# Reading an antibody interface on a DUF1330 protein

A lysine on a helix of the target, a bacterial DUF1330 domain-containing protein, sat where loops from both chains of an antibody Fv met. Around it lay charged side chains and hydrophobic patches, some on neighbouring strands.

Target sequence: MIKPAYWMARSQVINPAEYSEYVKRAGPASRDYGAEILSRGGRFEILEGTLQFQRFVLVKYPSFDAAMDFYHSQAYREAAAFRLSGAGINELVIVEGEDSG

Starting Fv: VH: EVQLVESGGGLVQPGGSLRLSCAASGFTFSDYIMNWVRQAPGKGLEWVGEIFSKNFNYTTHYAESVKGRFTISRDDSKNSLYLQMNSLKTEDTAVYYCARRSAFMLKFGGVPPEPVPWGQGTTVTVSS VL: DIVMTQTPLSLSVTPGQPASISCKSSQSLEDWYGDNHLNWVLQKPGQSPQRLIYEASNRYSGVPDRFSGSGSGTDFTLKISRVEAEDVGVYYCMQDFGRFTFGQGTKLEIK

Here is the predicted structure of the unmutated complex.
């Protein structure tokens, strides 16, 4: 029984021009790893916390290894360079789900 | 007000050179990937090339039809984009426009981007 | 490069009647956020291009609401609900997902 995994991110966009290049490249690259987008900057409400994030992302992967393989892939690293240039502040985690595939 | 103003066009003979300029205002020029686009008489729009921001070492890319002959540069302190055209051919005859690539827009709480109008362009005529 | 295919290439319309222009891309223009990087521009006779629609469906400020864009992925449509004489010109779809590429243009004329 393979448990799914969840890519959970919250972000603040600093340089919208460069952040746009990140999201354009990361999306296509993630499809090869079975990514299923559950929320991609939809409506949100911050109920507690002190940081002012502007965007929340939730993506389901078929396994923890698939999500980790995507994060470490050359395609994702190339896309992430546009974000890691200082274009955004991301807090990103991958968590294993308790639901079964 | 966001503006892009092209200049430097003119008449030149085949094999000649010309340098185009684009003055930008009303936005943080240094953040953006900038482009050159052209339109030959009676034809559609054609991408010429692009230049990335300082964070990406001003990397450039060109359409195959101009590669090796055209060079894009920028001066962020002057909010200016440049196109150096060498070894010009009659098929390079066109109106040349500079263009800014789109910025990321937040779906919630975002402000619609101000339009970046196309400038009037600058005309390059390559003729014997 | 992403190939953009427009249909029709020419359109002759009686004033007050609707018009529809299709644009298809050789690959998806949808980013990770679900935004489609498809733009529509109009070039009126003797003028430079002007922007109409960004991200497939959003009108730029000052664009009349008779213009509407729709579509996602690879299939996009520009509609004009009631064509007016001032709408004459060439309409281009343009993508900025990657390096800019353009459709061939659709010439709109009044019958």
């Amino acid at each position: 029984m393979i448990k799914p995994a969840y890519w959970m991110a919250r972000s603040q966009v600093i340089n919208p021009a460069e952040y746009s290049e990140y999201v354009k490249r990361a999306g296509p690259a993630s499809r090869d790893y079975g990514a299923e987008i559950l929320s991609r900057g939809g409506r949100f409400e911050i109920l507690e916390g002190t940081l002012q994030f502007q965007r929340f992302v939730l993506v389901k992967y078929p396994s923890f290894d698939a999500a980790m393989d995507f994060y470490h892939s050359q395609a994702y690293r190339e896309a992430a360079a546009f974000r890691l240039s200082g274009a955004g502040i991301n807090e990103l985690v991958i968590v294993e789900g308790e639901d079964s595939g | 007000e966001v503006q892009l103003v092209e200049s430097g066009g003119g008449l030149v003979q085949p094999g000649g050179s010309l340098r185009l300029s684009c003055a930008a205002s009303g936005f943080t020029f240094s953040d953006y990937i900038m482009n050159w686009v052209r339109q030959a008489p009676g034809k559609g729009l054609e991408w010429v090339g692009e230049i990335f921001s300082k964070n990406f070492n001003y990397t450039t890319h060109y359409a195959e039809s101009v590669k090796g002959r055209f060079t894009i540069s920028r001066d962020d302190s002057k909010n200016s984009l440049y196109l150096q055209m060498n070894s010009l051919k009659t098929e390079d005859t066109a109106v040349y426009y500079c263009a800014r690539r789109s910025a990321f827009m937040l779906k919630f709480g975002g402000v619609p981007p101000e339009p970046v109008p196309w400038g009037q362009g600058t005309t390059v005529t390559v003729s014997s | 490069d992403i190939v953009m295919t427009q249909t029709p290439l020419s359109l002759s319309v009686t004033p007050g009647q609707p018009a529809s222009i299709s644009c298809k891309s050789s690959q998806s223009l949808e980013d990770w956020y679900g935004d489609n990087h498809l733009n529509w521009v109009l070039q009126k006779p003797g003028q430079s291009p002007q922007r109409l629609i960004y991200e497939a469906s959003n009108r730029y400020s000052g664009v009349p609401d008779r213009f509407s864009g729709s579509g996602s992925g690879t299939d996009f449509t520009l509609k004009i609900s009631r064509v007016e004489a001032e709408d004459v010109g060439v309409y281009y779809c343009m993508q900025d997902f990657g390096r800019f590429t353009f459709g061939q243009g659709t010439k709109l004329e009044i019958k």

All structures were models, and every effect on binding was computed from them rather than measured. Each step was compared with the reference, the best design up to that point. Numbering is sequential along each chain, and residues marked heavy-chain or light-chain belong to the antibody.

## CDR-H3 and the light-chain loops

Step 1, heavy-chain R101A with light-chain W32F, gave a predicted loss of affinity and was dropped. Heavy-chain Arg101 had formed a salt bridge with target Glu21, while light-chain Trp32 had nestled among target residues including Trp7, Val23 and Phe70. The variant could not be placed reliably, and either the missing charge or the smaller ring could have been responsible.

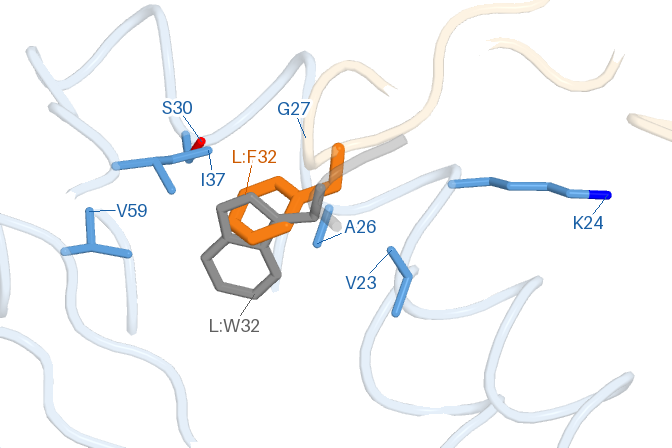
Light-chain W32F near target Val23, Ala26 and Gly27, with the old side chain gray, the new one orange and target residues blue. These views use one predicted model apiece and draw its polar contacts as dashes; the text follows the consensus of the predictions, so the two can differ.

In step 2, heavy-chain F104N shifted predicted binding very favorably and entered the reference. The phenylalanine had touched target Val13, Pro16, Tyr19, Ser20 and Val23, whereas the asparagine held no steady contact. Heavy-chain Met105 now reached target Val13, and heavy-chain Phe108 met target Arg55. The bulky ring may have kept the rest of the loop from settling, despite its own contacts.

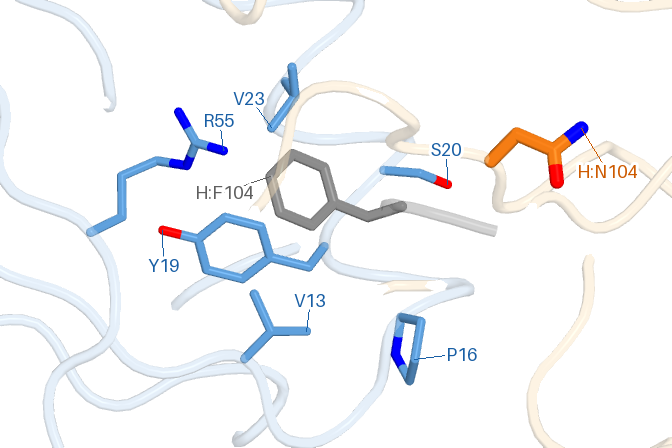
Heavy-chain F104N near target Val13, Pro16, Tyr19 and Ser20.

Predicted binding worsened in step 3, with heavy-chain G109E and light-chain D96Q, so neither was kept. The glutamate found no stable partner, and the glutamine preserved a backbone hydrogen bond to target Lys24. Removing a negative charge beside that lysine may have hurt, but the contacts offered no clear explanation.

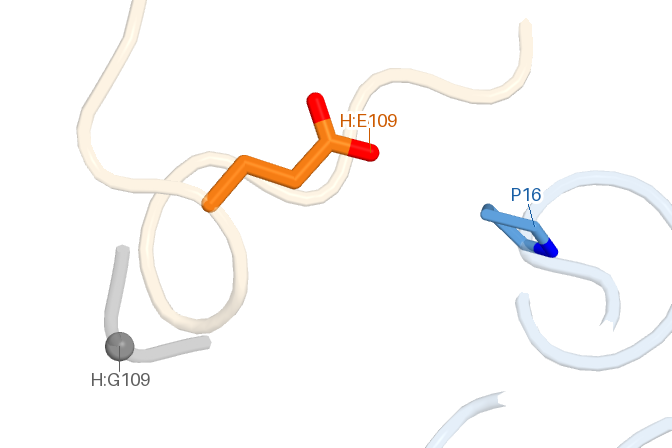
Heavy-chain G109E near target Pro16, with the old binder laid onto the new pose.

## Aromatic and charged contacts around the helix

Step 4, heavy-chain Y32F/F56S, greatly weakened the modelled interaction and was discarded. Heavy-chain Phe32 still rested on target Ala17. Heavy-chain Ser56, however, exchanged the old ring's packing against target Ala81 and Phe82 for a hydrogen bond to target Glu18, probably poor compensation for uncovering a hydrophobic patch.

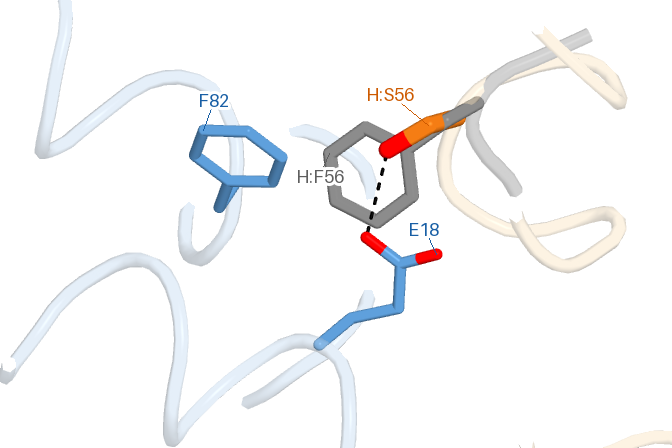
Heavy-chain F56S near target Glu18 and Phe82, with the old binder laid onto the new pose.

Step 5, light-chain Y33Q/F97D, brought a large loss of predicted affinity, and the reference stood. Light-chain Tyr33 had lain against target Tyr19, Val23 and Arg55, and light-chain Phe97 against target Lys24 and Pro28. Polar replacements plausibly suited this packing less well, though there was no dependable pose to inspect.

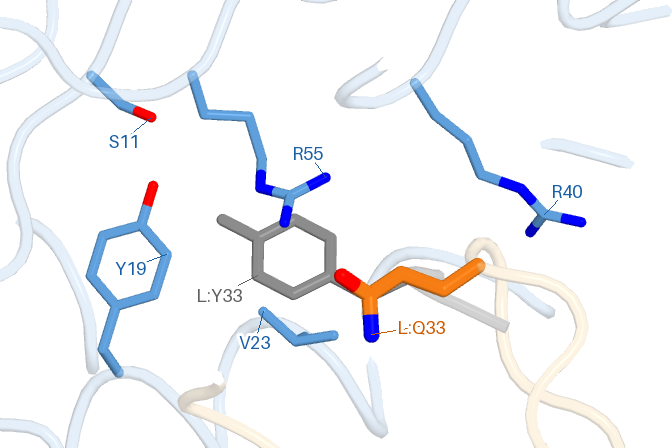
Light-chain Y33Q near target Tyr19, Val23 and Arg55, with the variant laid onto the earlier pose.

In step 6, heavy-chain R101Y with light-chain H37W shifted computed binding sharply for the worse and was set aside. Tyrosine could not reproduce the arginine's salt bridge to target Glu21, and tryptophan may have crowded target Lys24, which the histidine had touched. Both ideas remained tentative because the variant's position was uncertain.

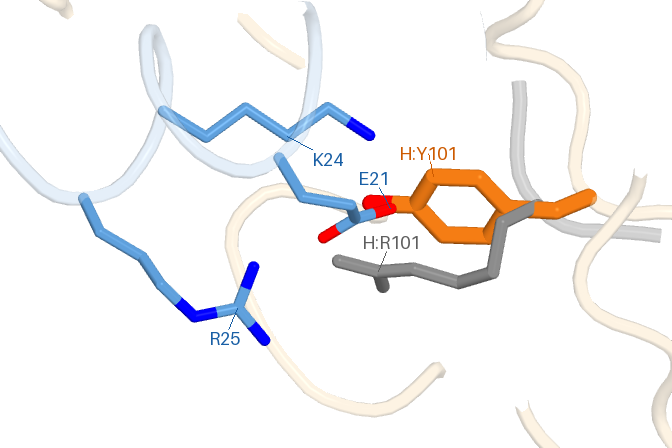
Heavy-chain R101Y near target Glu21, Lys24 and Arg25, with the variant laid onto the earlier pose.

With heavy-chain K107Q and light-chain E30Q in step 7, predicted binding worsened, leaving the reference unchanged. The lysine's backbone hydrogen bond to target Arg55 and the glutamate's salt bridge to target Arg40 both faded to glancing contacts. Glutamine has roughly the shape of glutamate, so the second edit may have cost mainly charge attraction.

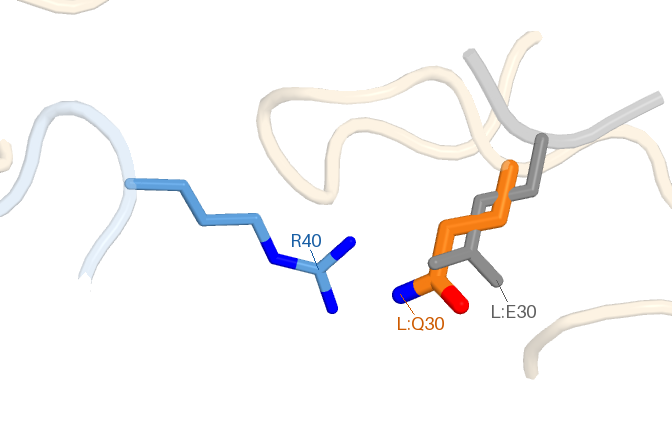
Light-chain E30Q beside target Arg40.

## The heavy-chain flank and the CDR-L1 pocket

Step 8, heavy-chain F52Q/G109Q, strengthened the predicted interaction and became the reference. Heavy-chain Gln52 only grazed target Arg25 and Phe82, giving up the ring's packing on the latter. Heavy-chain Gln109 touched target Pro16 and hydrogen-bonded to the backbone of target Ile14, where glycine had made no lasting contact. Heavy-chain Asn104 and Met105 also gained hydrogen bonds to target Ser20. A better-seated CDR-H3 was a plausible cause, although neither edit was tested alone.

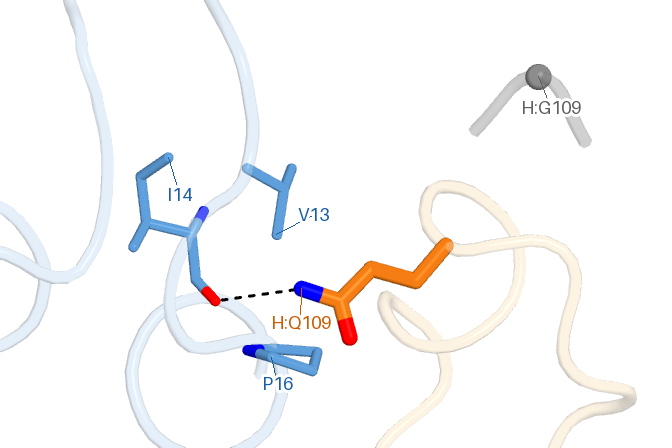
Heavy-chain G109Q near target Val13, Ile14 and Pro16, with the old binder laid onto the new pose.

Step 9, heavy-chain N104A with light-chain W32F, produced a large predicted affinity loss and was rejected. Alanine lost the side-chain hydrogen bond to target Ser20. Phenylalanine still touched target Val23 and Gly27 but fell short of much of the pocket, including target Trp7, Tyr22 and Phe70. As in step 1, this suggested a need for the larger indole ring without isolating its contribution.

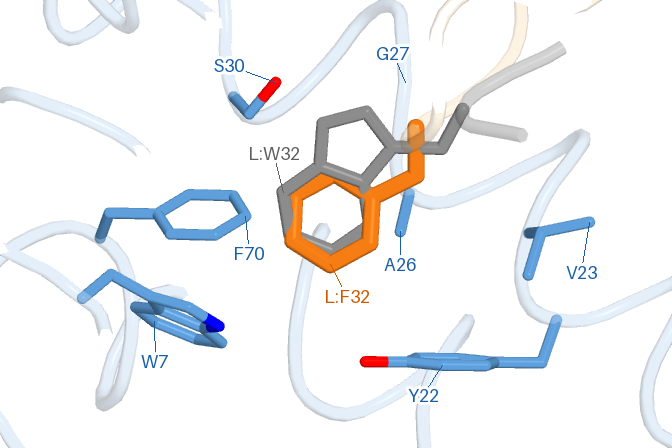
Light-chain W32F among target Trp7, Tyr22, Val23, Gly27 and Phe70.

In step 10, light-chain E30K/F97Y moved predicted binding far in the unfavorable direction and was not retained. No trustworthy pose emerged. Lysine would be expected to repel target Arg40, the glutamate's former partner, while tyrosine added a hydroxyl to the ring that had rested on target Lys24 and Pro28.

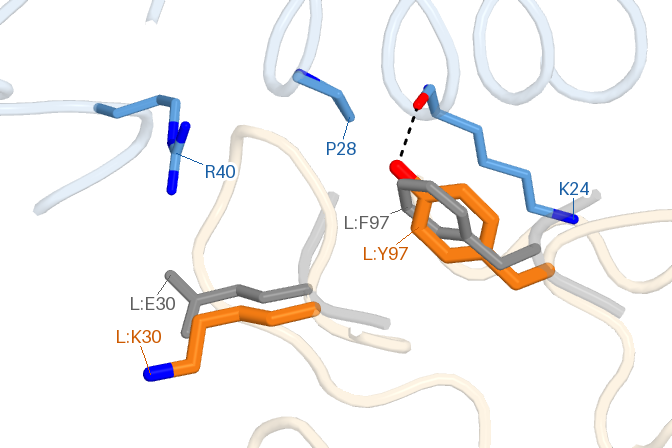
Light-chain E30K/F97Y with target Lys24, Pro28 and Arg40.

## Hydrophobic packing along the helix

Modelled binding with heavy-chain L106F and light-chain Y33F, in step 11, worsened greatly, and both were dropped. Each new ring touched more of the target, the first adding Val13 and the second Tyr19 and Val23. However, hydrogen bonds from heavy-chain Ser102 to target Lys24 and from heavy-chain Asn104 to target Ser20 (the backbone one) disappeared. The extra packing may have displaced CDR-H3.

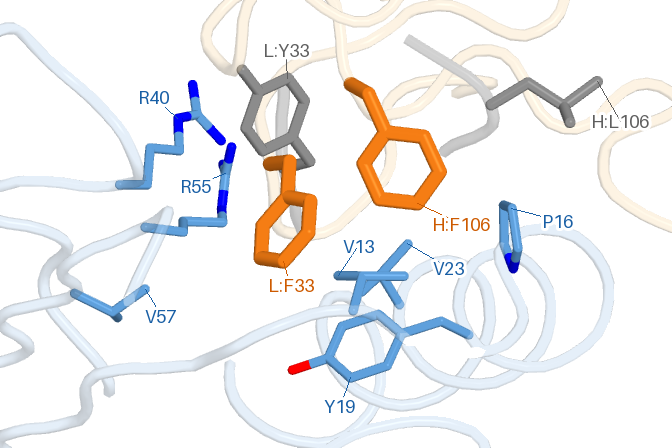
Light-chain Y33F and heavy-chain L106F near target Val13, Pro16, Tyr19, Val23 and Arg55.

Step 12, heavy-chain A103V/L106D, severely weakened the computed interaction and was also discarded. Valine pressed against target Pro16, Ala17 and Ser20, which alanine had only brushed, and aspartate lost the leucine's contact with target Pro16. The same hydrogen bonds vanished as in step 11, consistent with another disturbance of the loop.

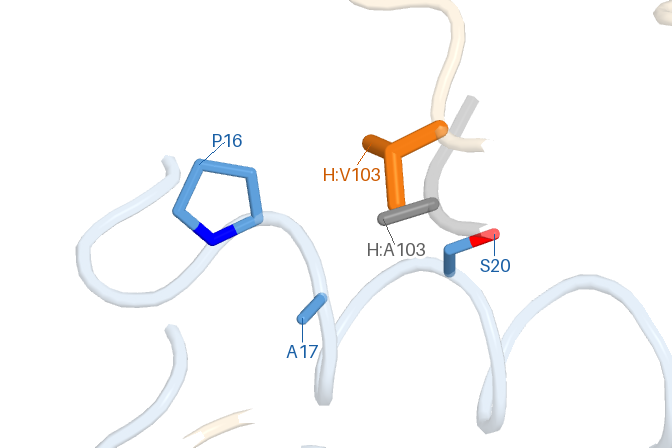
Heavy-chain A103V beside target Pro16, Ala17 and Ser20.

Step 13, heavy-chain M105L with light-chain F97L, yielded a predicted affinity gain and became the reference. Heavy-chain Leu105 kept the methionine's packing on target Tyr19, Ser20 and Val23 while trading target Pro16 for Val13. Light-chain Leu97 still covered target Lys24 and Pro28, so that contact did not require a ring. Hydrogen bonding to target Ser20 passed from heavy-chain residues 104 and 105 to heavy-chain Ser102. Leucine's branched shape may have fitted better at either position.

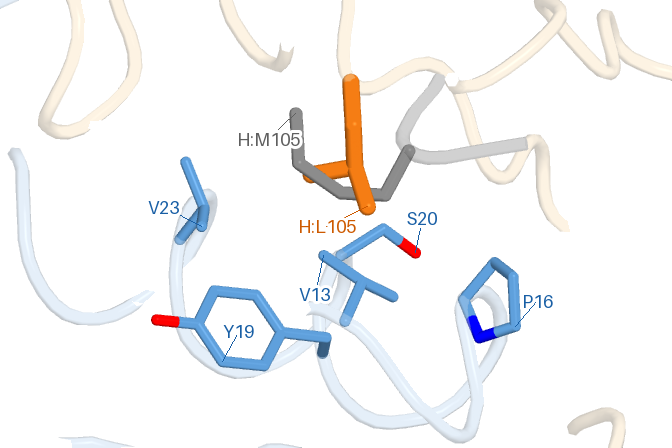
Heavy-chain M105L among target Val13, Pro16, Tyr19, Ser20 and Val23.

## The rim of the site

In step 14, heavy-chain A103L with light-chain S28D shifted predicted binding very unfavorably, and the reference stayed. The aspartate gained a salt bridge to target Arg31, and the leucine leaned on target Pro16 and Ala17. Meanwhile, heavy-chain Ser102 lost its backbone hydrogen bond to target Ser20, and heavy-chain Leu105 left target Val23. Together with step 12, this hinted that bulk at heavy-chain position 103 levered the loop away.

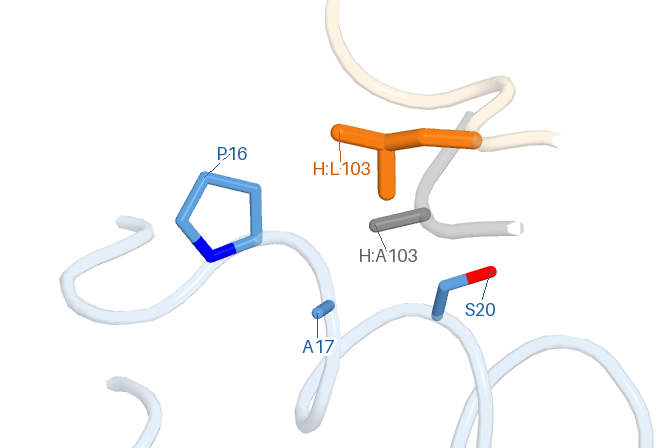
Heavy-chain A103L beside target Pro16, Ala17 and Ser20.

Predicted binding with light-chain G34E, in step 15, worsened, so glycine was retained. The glutamate formed a salt bridge with target Arg40, which glycine had scarcely reached, so the contacts did not explain the result. The loop may have needed glycine's backbone freedom.

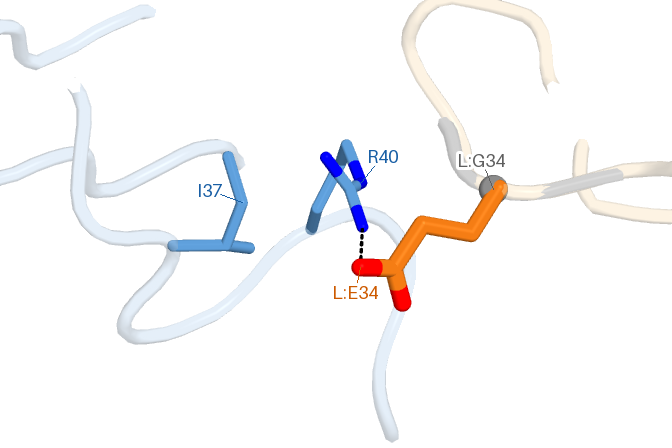
Light-chain G34E near target Ile37 and Arg40.

Step 16, heavy-chain Y32E/Q109W, greatly weakened the predicted interaction and was not adopted. The tyrosine had rested on target Ala17 and the glutamine, by then, on target Gln54. A charge beside alanine or an oversized ring could each have been costly, but the variant had no reliable pose to check.

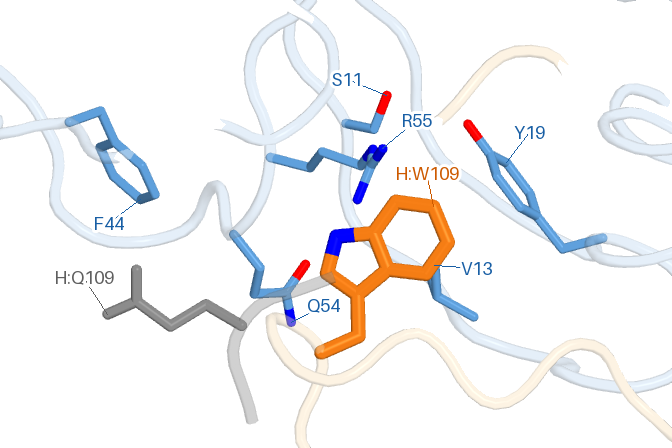
Heavy-chain Q109W near target Val13, Tyr19, Phe44, Gln54 and Arg55.

## The interface as a whole

The best design was the reference from step 13, predicted to bind far better than the start. It carried heavy-chain F52Q/F104N/M105L/G109Q and light-chain F97L.

Final Fv: VH: EVQLVESGGGLVQPGGSLRLSCAASGFTFSDYIMNWVRQAPGKGLEWVGEIQSKNFNYTTHYAESVKGRFTISRDDSKNSLYLQMNSLKTEDTAVYYCARRSANLLKFQGVPPEPVPWGQGTTVTVSS VL: DIVMTQTPLSLSVTPGQPASISCKSSQSLEDWYGDNHLNWVLQKPGQSPQRLIYEASNRYSGVPDRFSGSGSGTDFTLKISRVEAEDVGVYYCMQDLGRFTFGQGTKLEIK

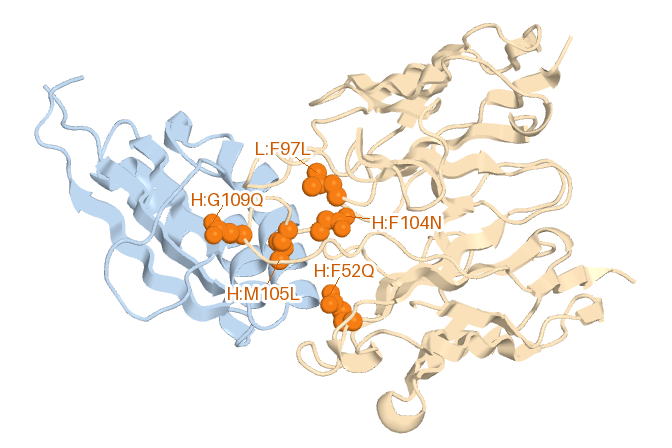
The final complex, with the target pale blue, the binder pale orange and side chains that differ from the start as orange spheres.

On the light chain, the predictions favored Trp32 in the pocket lined by target Trp7 and Phe70, Tyr33 beside target Arg55, and a hydrophobic residue such as Leu97 over target Pro28. On the heavy chain, they favored Phe56 against target Phe82 and Leu105 against target Tyr19 and Val23, supported by small Ala103 and neutral, polar Asn104 and Gln109. The preferred charge pairs joined heavy-chain Arg101 to target Glu21, light-chain Glu30 to target Arg40, and light-chain Asp96 to the central lysine, target Lys24.

Most of these preferences came from paired edits and were therefore provisional. Taken together, the predictions argued against shrinking the pocket's tryptophan, removing matched charges, enlarging heavy-chain positions 103, 104 or 106, or giving up light-chain Gly34 for an extra salt bridge.